# Mutating a minibinder against signal peptidase I, variant by variant

The target is signal peptidase I from Chloroflexota; the sequence may be one domain of it.

Target sequence: MGILGLLWRRVAGRRLGTVVVVTGISMNPTFSEGDKALVKPRAYSTGSPERFDIVVVRPPGVDREDIKRIVGLPGELVEIRSGSLWVDGETTEEPHVPASMPVDWLHAWGTMDDEYVVLGDNRDAPGISDSRRYGPLKRDAIIGPVTRQLT

Starting minibinder: MPNFEKIELSFRATVEIDGEEVEVNVHVEVEGGRMRAEAYRPDGTEVPESAVREALERRKAAFASIIDFD

Backbone model:
């Protein structure tokens, strides 16, 4: 899944952020193909990404930006155990993930001080392109949060 | 501990390749009683097997609750 374009919008002479268009189905049902969202790259200049923030990322080695959700923060052992999120050995609810049939698989990540785990909300989407494929992301791979769904 | 048909583990590590410190992304898979691991640079290029082994050695203790590396 990727972002087709970035636009800056002015209202009353102020910069509001970048409008992006969602492509693909990896964030269904949170976002659908063609949805527009506001991204604010400067939002993290005075704070850190938080768990479950929706973010625009540019994964290493990929000349494309994607929209994913942060599920893992720095210094954590993050696991998906048969579809359920566990952080540092404790189950963590994910109300944004649609119900699916779990498989008996474990996917785990270990994050260092400036690393994050990102996943698409549509866990069964084909063509996986999140931390299940490329592992934890460094902070500098996170462009900014999606702060508002426009459409 | 639940029995899983497949276990995947991903993490980053810093290893030495040709006298330089290189940050790599490591992926470990355990399925059917077999373990395999690979690592690659941020640009996706593969690294030598010795670098993969070094990366595993540096971080394996943190994941011992999930995978028996011995």
């Amino acid at each position: 899944m990727g972002i087709l374009g970035l636009l800056w919008r002015r209202v009353a002479g102020r910069r509001l952020g970048t409008v992006v268009v969602v492509t693909g189905i990896s964030m269904n049902p949170t976002f659908s193909e063609g949805d527009k969202a506001l991204v604010k790259p400067r939002a993290y200049s005075t704070g850190s990404p938080e768990r479950f923030d929706i973010v625009v990322v540019r994964p290493p080695g990929v000349d494309r930006e994607d929209i994913k959700r942060i599920v893992g923060l720095p210094g954590e052992l993050v696991e998906i155990r048969s579809g359920s999120l566990w952080v540092d050995g404790e189950t963590t609810e994910e109300p944004h993930v649609p119900a699916s049939m779990p498989v008996d698989w474990l996917h785990a990540w270990g994050t260092m001080d400036d690393e994050y785990v990102v996943l698409g909300d549509n866990r069964d989407a084909p063509g996986i392109s999140d931390s299940r494929r490329y592992g934890p992301l460094k902070r500098d791979a996170i462009i900014g949060p999606v702060t508002r769904q426009l459409t | 501990m639940p029995n899983f048909e497949k276990i995947e583990l991903s993490f980053r590590a810093t290893v030495e390749i040709d006298g330089e410190e290189v940050e790599v992304n490591v992926h470990v898979e355990v399925e059917g009683g077999r373990m395999r691991a690979e690592a690659y640079r941020p640009d996706g290029t593969e690294v030598p097997e010795s670098a993969v082994r070094e990366a595993l050695e540096r971080r394996k203790a943190a994941f011992a609750s999930i995978i028996d590396f011995d």

Every structure and every ranking below is computed by a model; nothing was measured in the lab.

## 1. F4H/E5R

The variant F4H/E5R ranks far worse than the current lead, here the starting design, which therefore stays. Both positions are in the binder's N-terminal loop. Phe4 packs on the target's Arg81, Asp104, Trp105 and Leu106, while His4 keeps only Asp104. Glu5 sits close to Asp104, a like charge, yet Arg5 hardly touches that residue. Lys6 also loses its packing on Trp105. A likely reason is that histidine, smaller and more polar, replaces little of phenylalanine's nonpolar contact.

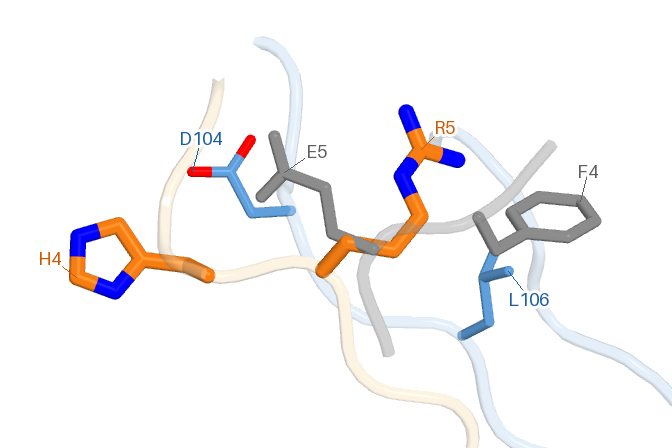
F4H and E5R near the target's Asp104 and Leu106, with the old side chains in gray, the new ones in orange and the target's residues in blue. Each close-up shows one of several predicted models, with close polar atoms joined by dashes; only those that persist from model to model count as bonds in the text.

## 2. K6R/I66H

K6R/I66H is computed to be highly unfavorable, and the lead is unchanged. Lys6, on the first strand, packs on the target's Trp105 and pairs with Leu106 through its backbone. Ile66, in the C-terminal loop, packs on Leu77, Glu79 and Leu106. The model gives no trustworthy placement for the variant, so its new contacts can't be read. K6R keeps the positive charge; I66H puts a more polar side chain beside two leucines, which may be part of the problem.

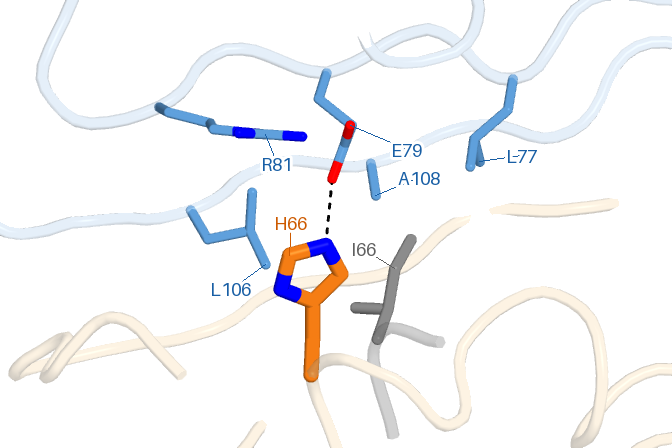
I66H beside the target's Leu77, Glu79, Arg81, Leu106 and Ala108.

## 3. F4A/H27E

With F4A/H27E, the predicted effect is strongly negative, so the lead carries on as it was. Phe4 is the loop residue packed on Arg81, Asp104, Trp105 and Leu106 of the target. His27, on the second strand, only grazes His107 and Arg132. The predicted complex is too uncertain to show what replaces these contacts. Alanine is probably too small to fill the space of a phenylalanine, though H27E may contribute as well.

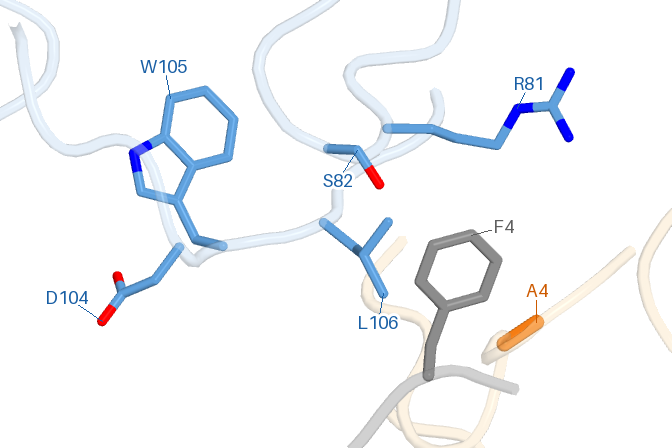
F4A beside the target's Arg81, Ser82, Asp104, Trp105 and Leu106.

## 4. N3D/Y40F

N3D/Y40F ranks better than the starting design and becomes the current lead. The contacts offer little explanation. Asn3, in the N-terminal loop, grazes the target's Asp104, and Asp3 has no steady contact at all. Position 40, on the third strand, touches nothing on the target before or after. Elsewhere, the binder's Phe63 gains packing on Ala108 and Trp109, while Leu9 loses its packing on Ala108. Neither mutation can be credited separately.

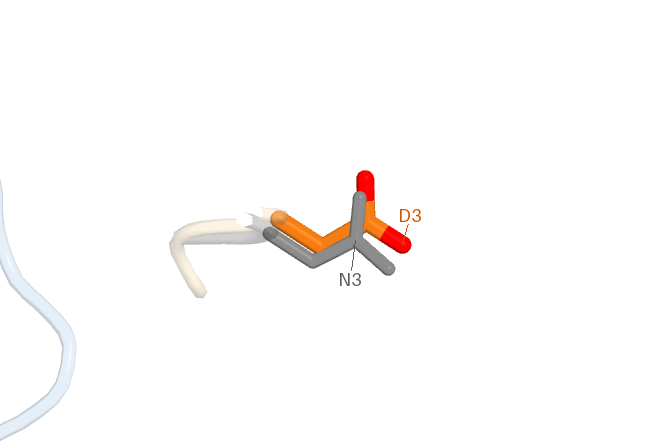
N3D in the binder's N-terminal loop, with no target residue close enough to be drawn.

## 5. K6D/N25R

K6D/N25R ranks worse than the current lead and isn't carried forward. On the first strand, Lys6 packs on Trp105 and has a backbone hydrogen bond with Leu106; Asp6 merely brushes Leu106. On the second strand, Asn25 grazes Tyr134 and Pro136, whereas Arg25 packs on Tyr134. That gain comes alongside a larger loss: Phe4 no longer packs on Arg81, Asp104 or Trp105. The shorter, negatively charged aspartate may be a poor substitute beside Trp105, but the pair isn't separated.

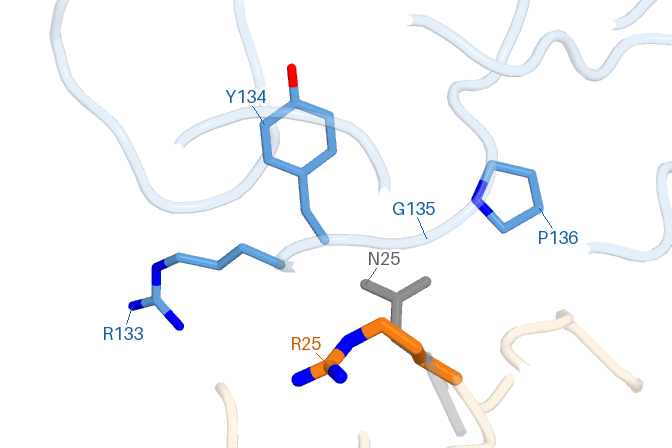
N25R beside the target's Arg133, Tyr134, Gly135 and Pro136.

## 6. F4M/A62G

F4M/A62G is computed to be unfavorable, and the lead remains in place. Met4 has no steady contact with the target, so all four of Phe4's partners are lost. Glu5 loses its backbone hydrogen bond with Asp104, and Lys6 its packing on Trp105. Ala62, on the helix, grazes Leu77, as does Gly62. Methionine is nonpolar but lacks an aromatic ring, which may matter next to Trp105.

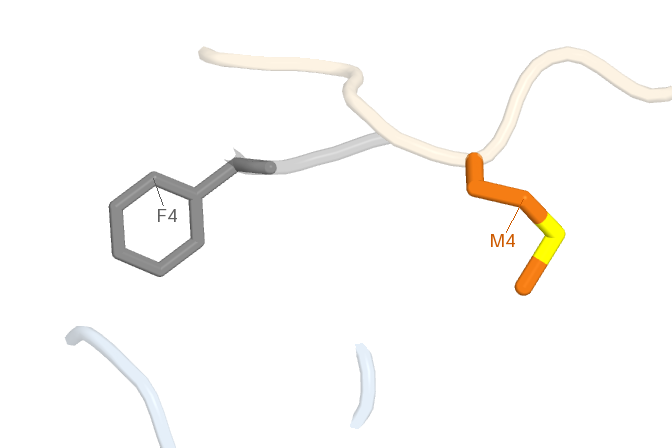
F4M in the N-terminal loop, with the old binder laid onto the new pose and no target residue close enough to be drawn.

## 7. F4Y/F11V

The variant F4Y/F11V ranks far worse, leaving the lead as it stands. Tyr4 packs on the same four target residues as Phe4: Arg81, Asp104, Trp105 and Leu106. On the first strand, Phe11 grazes Gly110 and Pro136, while Val11 packs on Gly110. Ser10 loses its packing on Trp109. These contacts don't account for so large a drop. Tyrosine's added hydroxyl or valine's smaller size could be involved, and the data can't say which.

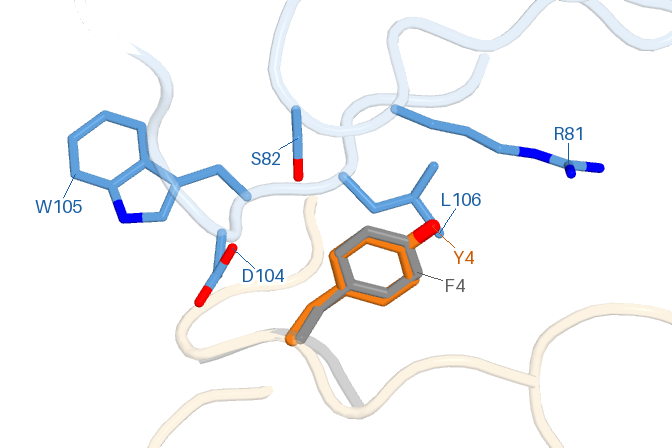
F4Y beside the target's Arg81, Ser82, Asp104, Trp105 and Leu106.

## 8. F4Q/F11Q

For F4Q/F11Q the predicted effect is strongly negative, and the lead doesn't change. Two aromatic residues become polar amides: Phe4, packed on Arg81, Asp104, Trp105 and Leu106, and Phe11, which lightly touches Gly110 and Pro136. The model doesn't settle on a reliable arrangement, so no new contacts can be described. Glutamine's polarity probably suits the space next to Trp105 and Leu106 poorly.

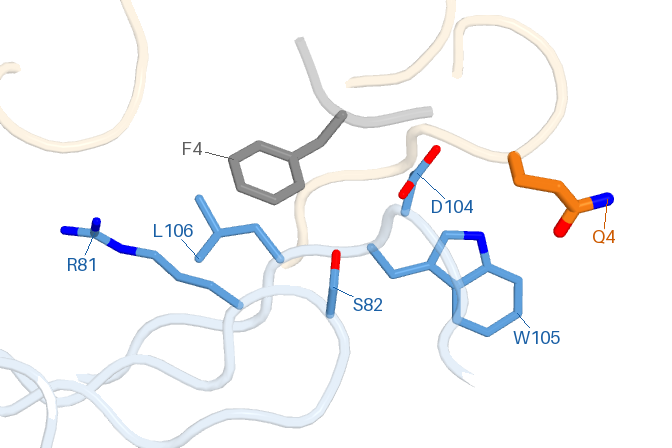
F4Q laid onto the earlier design's pose, beside the target's Arg81, Ser82, Asp104, Trp105 and Leu106.

## 9. I7W/R59L

I7W/R59L ranks far worse than the current lead, which is kept. Ile7, on the first strand, packs on the target's Leu106; Arg59, on the helix, packs on Met112. With both changed, the prediction loses confidence in where the binder sits. Tryptophan is much larger than isoleucine and may not fit at position 7. Leucine's part in the result remains unknown.

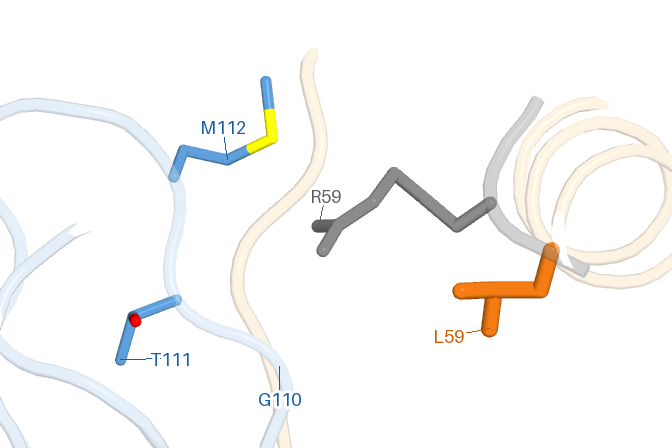
R59L laid onto the earlier design's pose, beside the target's Gly110, Thr111 and Met112.

## 10. R59M/F63D

R59M/F63D is computed to be highly unfavorable, so the lead holds. Both residues are on the helix. Arg59 packs on Met112, and Phe63 packs on Leu77, Ala108, Trp109 and Gly110. No dependable pose emerges for the variant. A small, charged aspartate is a plausible mismatch for the largely nonpolar surface that Phe63 covers, although R59M changes at the same time.

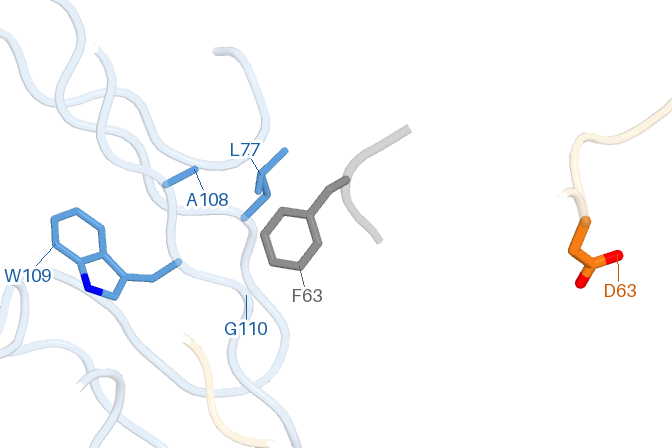
F63D laid onto the earlier design's pose, beside the target's Leu77, Ala108, Trp109 and Gly110.

## 11. L9W/R12Y

With L9W/R12Y the ranking is far worse, and the lead is retained. Both positions are on the first strand. Leu9 lightly touches Ala108. Arg12 packs on Glu115, Pro136 and Lys138 and forms a salt bridge with Glu115, despite the like charge of Lys138 nearby. The variant's placement is too uncertain to interpret. Tyrosine can't form that salt bridge, a likely cost, but the bulkier Trp9 could be just as much to blame.

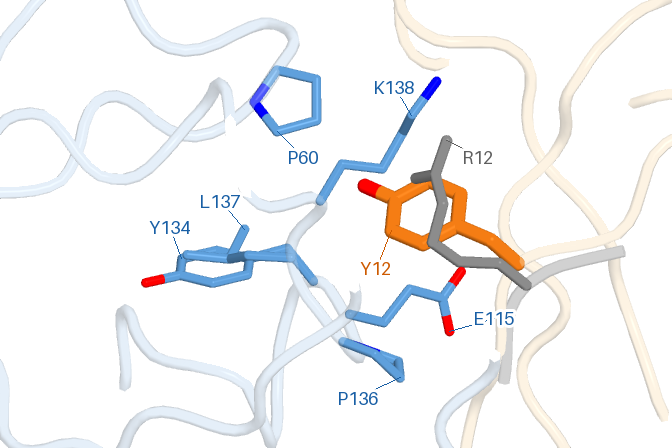
R12Y laid onto the earlier design's pose, beside the target's Pro60, Glu115, Tyr134, Pro136, Leu137 and Lys138.

## 12. E8W/E23Q

E8W/E23Q ranks worse, and the current lead stays. On the first strand, Trp8 keeps the backbone hydrogen bonds with Leu106 and Ala108 and the packing on His107, and adds packing on Trp105. On the second strand, Glu23 forms a salt bridge with Lys138, which the neutral Gln23 barely touches. Ser10 also loses its contacts with His107 and Trp109. The lost charge pair may outweigh what tryptophan gains, but the two mutations aren't tested apart.

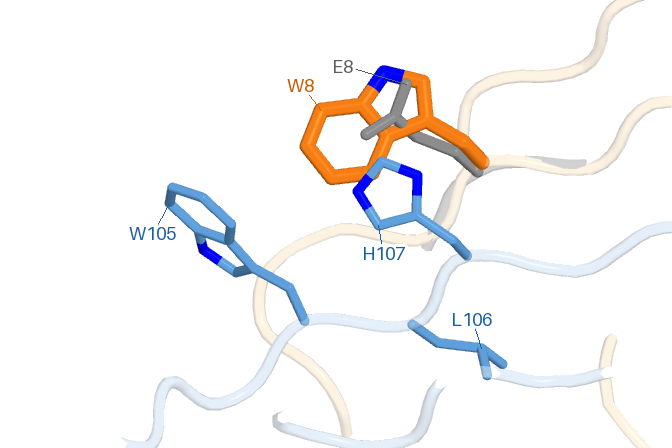
E8W beside the target's Trp105, Leu106 and His107.

## 13. S10R/R59H

S10R/R59H ranks about level with the current lead, so it isn't adopted. On the first strand, Arg10 keeps the backbone hydrogen bonds with Ala108 and Gly110. Its side chain now packs on Arg132, Arg133 and Gly135 and hydrogen-bonds to the backbone of both arginines, while Ser10's contacts with His107 and Trp109 disappear. On the helix, His59 has no steady contact where Arg59 packed on Met112. Gains and losses appear to balance, perhaps because the new contacts place arginine beside like charges.

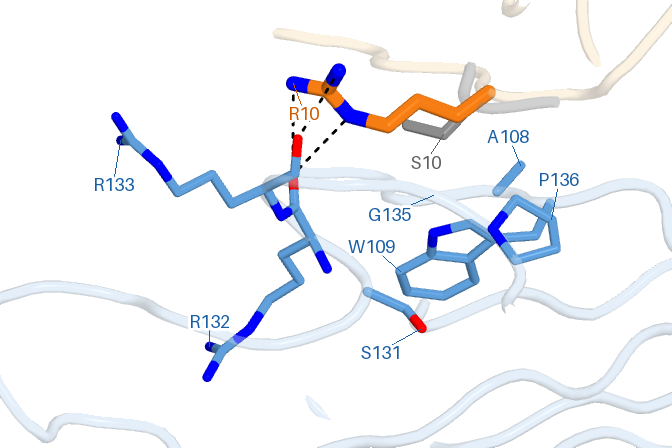
S10R beside the target's Ala108, Trp109, Ser131, Arg132, Arg133, Gly135 and Pro136.

## 14. K6L/R59A

The predicted effect of K6L/R59A is strongly negative, and the lead is unchanged. Lys6 packs on Trp105 and pairs with Leu106 through its backbone; Arg59 packs on Met112. The variant has no reliable pose from which to read replacements. The cause stays open: nonpolar leucine looks compatible with Trp105, and R59H has already shown that contact at position 59 can vanish without a clear penalty.

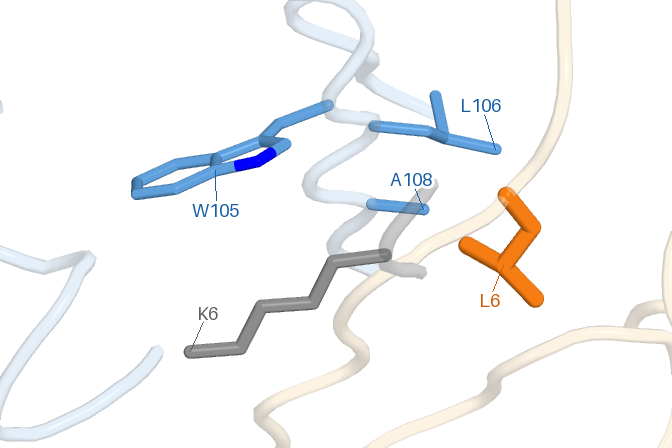
K6L laid onto the earlier design's pose, beside the target's Trp105, Leu106 and Ala108.

## 15. F4W/S65I

F4W/S65I is computed to be highly unfavorable, and the lead stands. Phe4 packs on Arg81, Asp104, Trp105 and Leu106, while Ser65, in the C-terminal loop, only grazes Leu77. The model can't place the variant with confidence. Tryptophan is aromatic like phenylalanine but larger, so size may be the difficulty at position 4. S65I is a possible contributor.

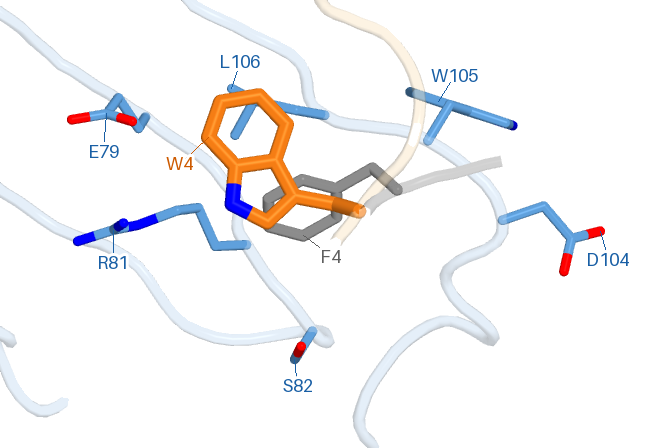
F4W beside the target's Glu79, Arg81, Ser82, Asp104, Trp105 and Leu106.

## 16. E8H/L9A

E8H/L9A ranks far worse than the current lead and is left behind. On the first strand, His8 preserves Glu8's backbone hydrogen bonds with Leu106 and Ala108 and its packing on His107. Ala9 touches Ala108 as lightly as Leu9 did. Ser10 loses its hydrogen bond to His107 and its packing on Trp109, while Arg12 gains a hydrogen bond to the backbone of Pro136. These modest shifts don't explain the size of the drop.

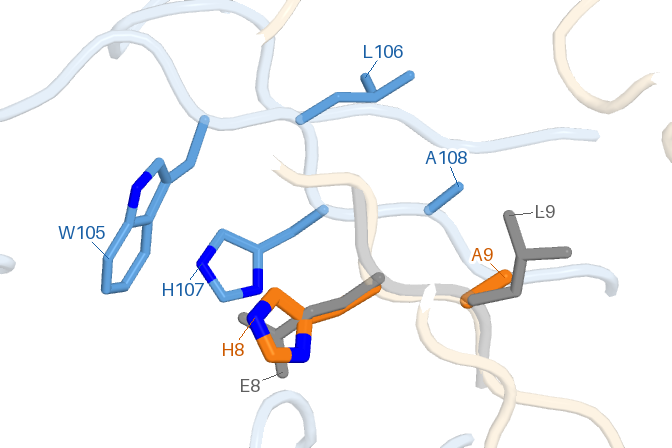
E8H and L9A beside the target's Trp105, Leu106, His107 and Ala108.

## 17. K6L/N25L

K6L/N25L ranks better and becomes the current lead. Leu6 retains both the packing on Trp105 and the backbone hydrogen bond with Leu106. Leu25, on the second strand, grazes Tyr134 and Pro136 just as Asn25 did. Leu9 gains packing on Ala108, and Arg12 a hydrogen bond to the backbone of Pro136, but Ser10 loses its contacts with His107 and Trp109. Two more nonpolar side chains near aromatic residues may help. Since K6L also appears in the poorly ranked K6L/R59A, it can't take sole credit.

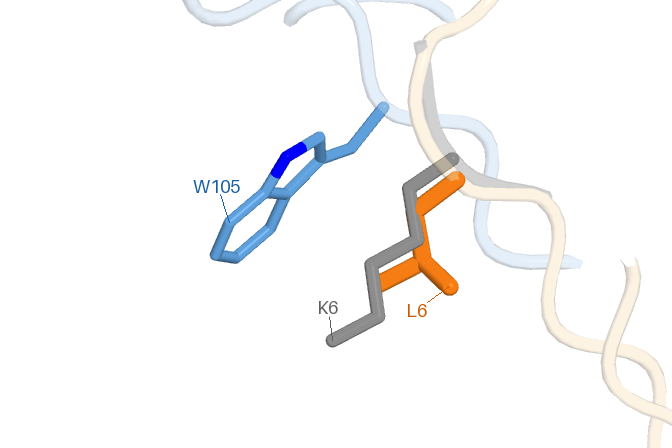
K6L beside the target's Trp105.

## 18. A13V/I66Y

A13V/I66Y ranks far worse, so the lead is kept. In the C-terminal loop, Ile66 now packs only on Leu106. Tyr66 packs on Leu77, Glu79 and Leu106 and hydrogen-bonds to Glu79, which looks like a richer set of contacts. Position 13, on the first strand, has no steady target contact in either design. The contacts therefore don't explain the result, and a fuller contact list evidently doesn't guarantee a better prediction.

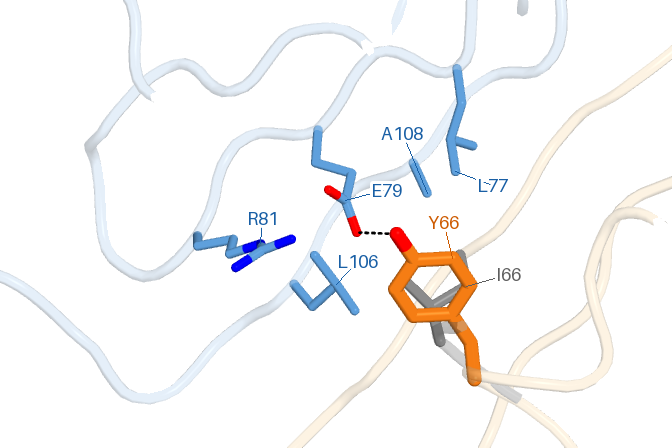
I66Y beside the target's Leu77, Glu79, Arg81, Leu106 and Ala108.

## 19. E8L/I66A

For E8L/I66A the predicted effect is negative, and the lead is not replaced. Leu8 keeps the backbone hydrogen bonds with Leu106 and Ala108 and adds packing on His107. Ala66 only grazes Glu79 and Leu106, where Ile66 packed on Leu106. The smaller alanine probably gives up useful nonpolar contact, though E8L may also carry a cost.

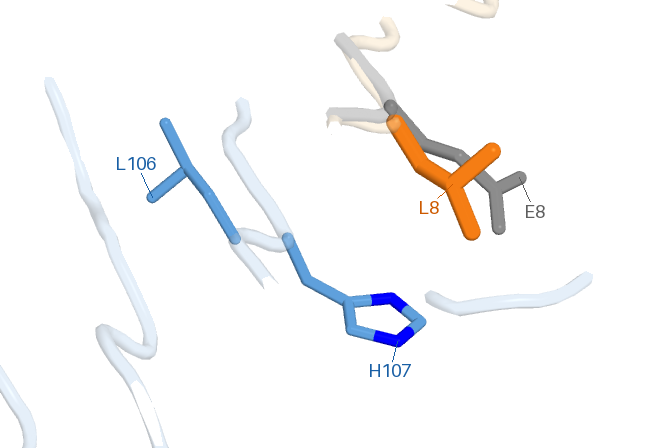
E8L beside the target's Leu106 and His107.

## The final design

The overall best is the variant carrying N3D, Y40F, K6L and N25L. It ranks far better than the starting design, and its interface is predicted with confidence.

Final sequence: MPDFELIELSFRATVEIDGEEVEVLVHVEVEGGRMRAEAFRPDGTEVPESAVREALERRKAAFASIIDFD

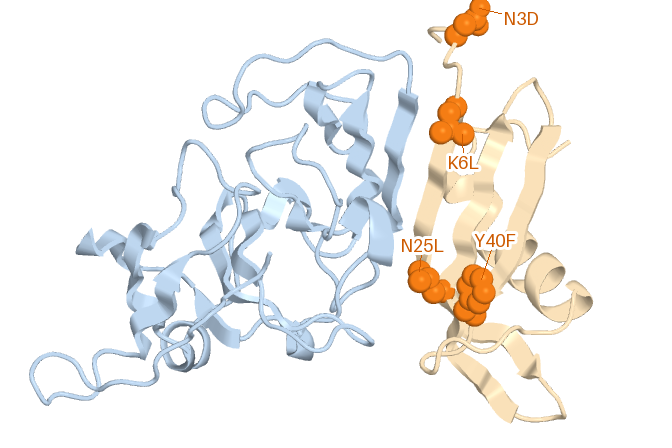
The whole final complex, with the target in pale blue, the binder in pale orange and the side chains that differ from the start as orange spheres.

## What this target wants from a binder

The predictions favor a first strand that pairs through its backbone with the target's Leu106, Ala108 and Gly110, flanked by nonpolar side chains. Phenylalanine at position 4 is the best-supported choice: histidine, alanine, methionine, tyrosine, glutamine and tryptophan all rank lower there, though always with a second mutation. Leucine at position 6 can suit Trp105, but its result depends on what accompanies it.

Keeping Ile7, Leu9, Phe11, Phe63 and Ile66 is also favored. Avoid polar or charged replacements at 11, 63 and 66, a shrunken side chain at 66, and tryptophan at 7 or 9; each warning comes from paired mutations. At the charged edge, Arg12 facing Glu115 and Glu23 facing Lys138 look worth preserving. Glu8 is best left alone, since tryptophan, histidine and leucine all come in lower-ranked pairs, even with its backbone bonds intact.

Position 59 is less clear: histidine is tolerated alongside S10R, while leucine, methionine and alanine appear only in variants that rank far worse. The gain from N3D/Y40F has no visible explanation at the interface, so it offers no contact rule to copy.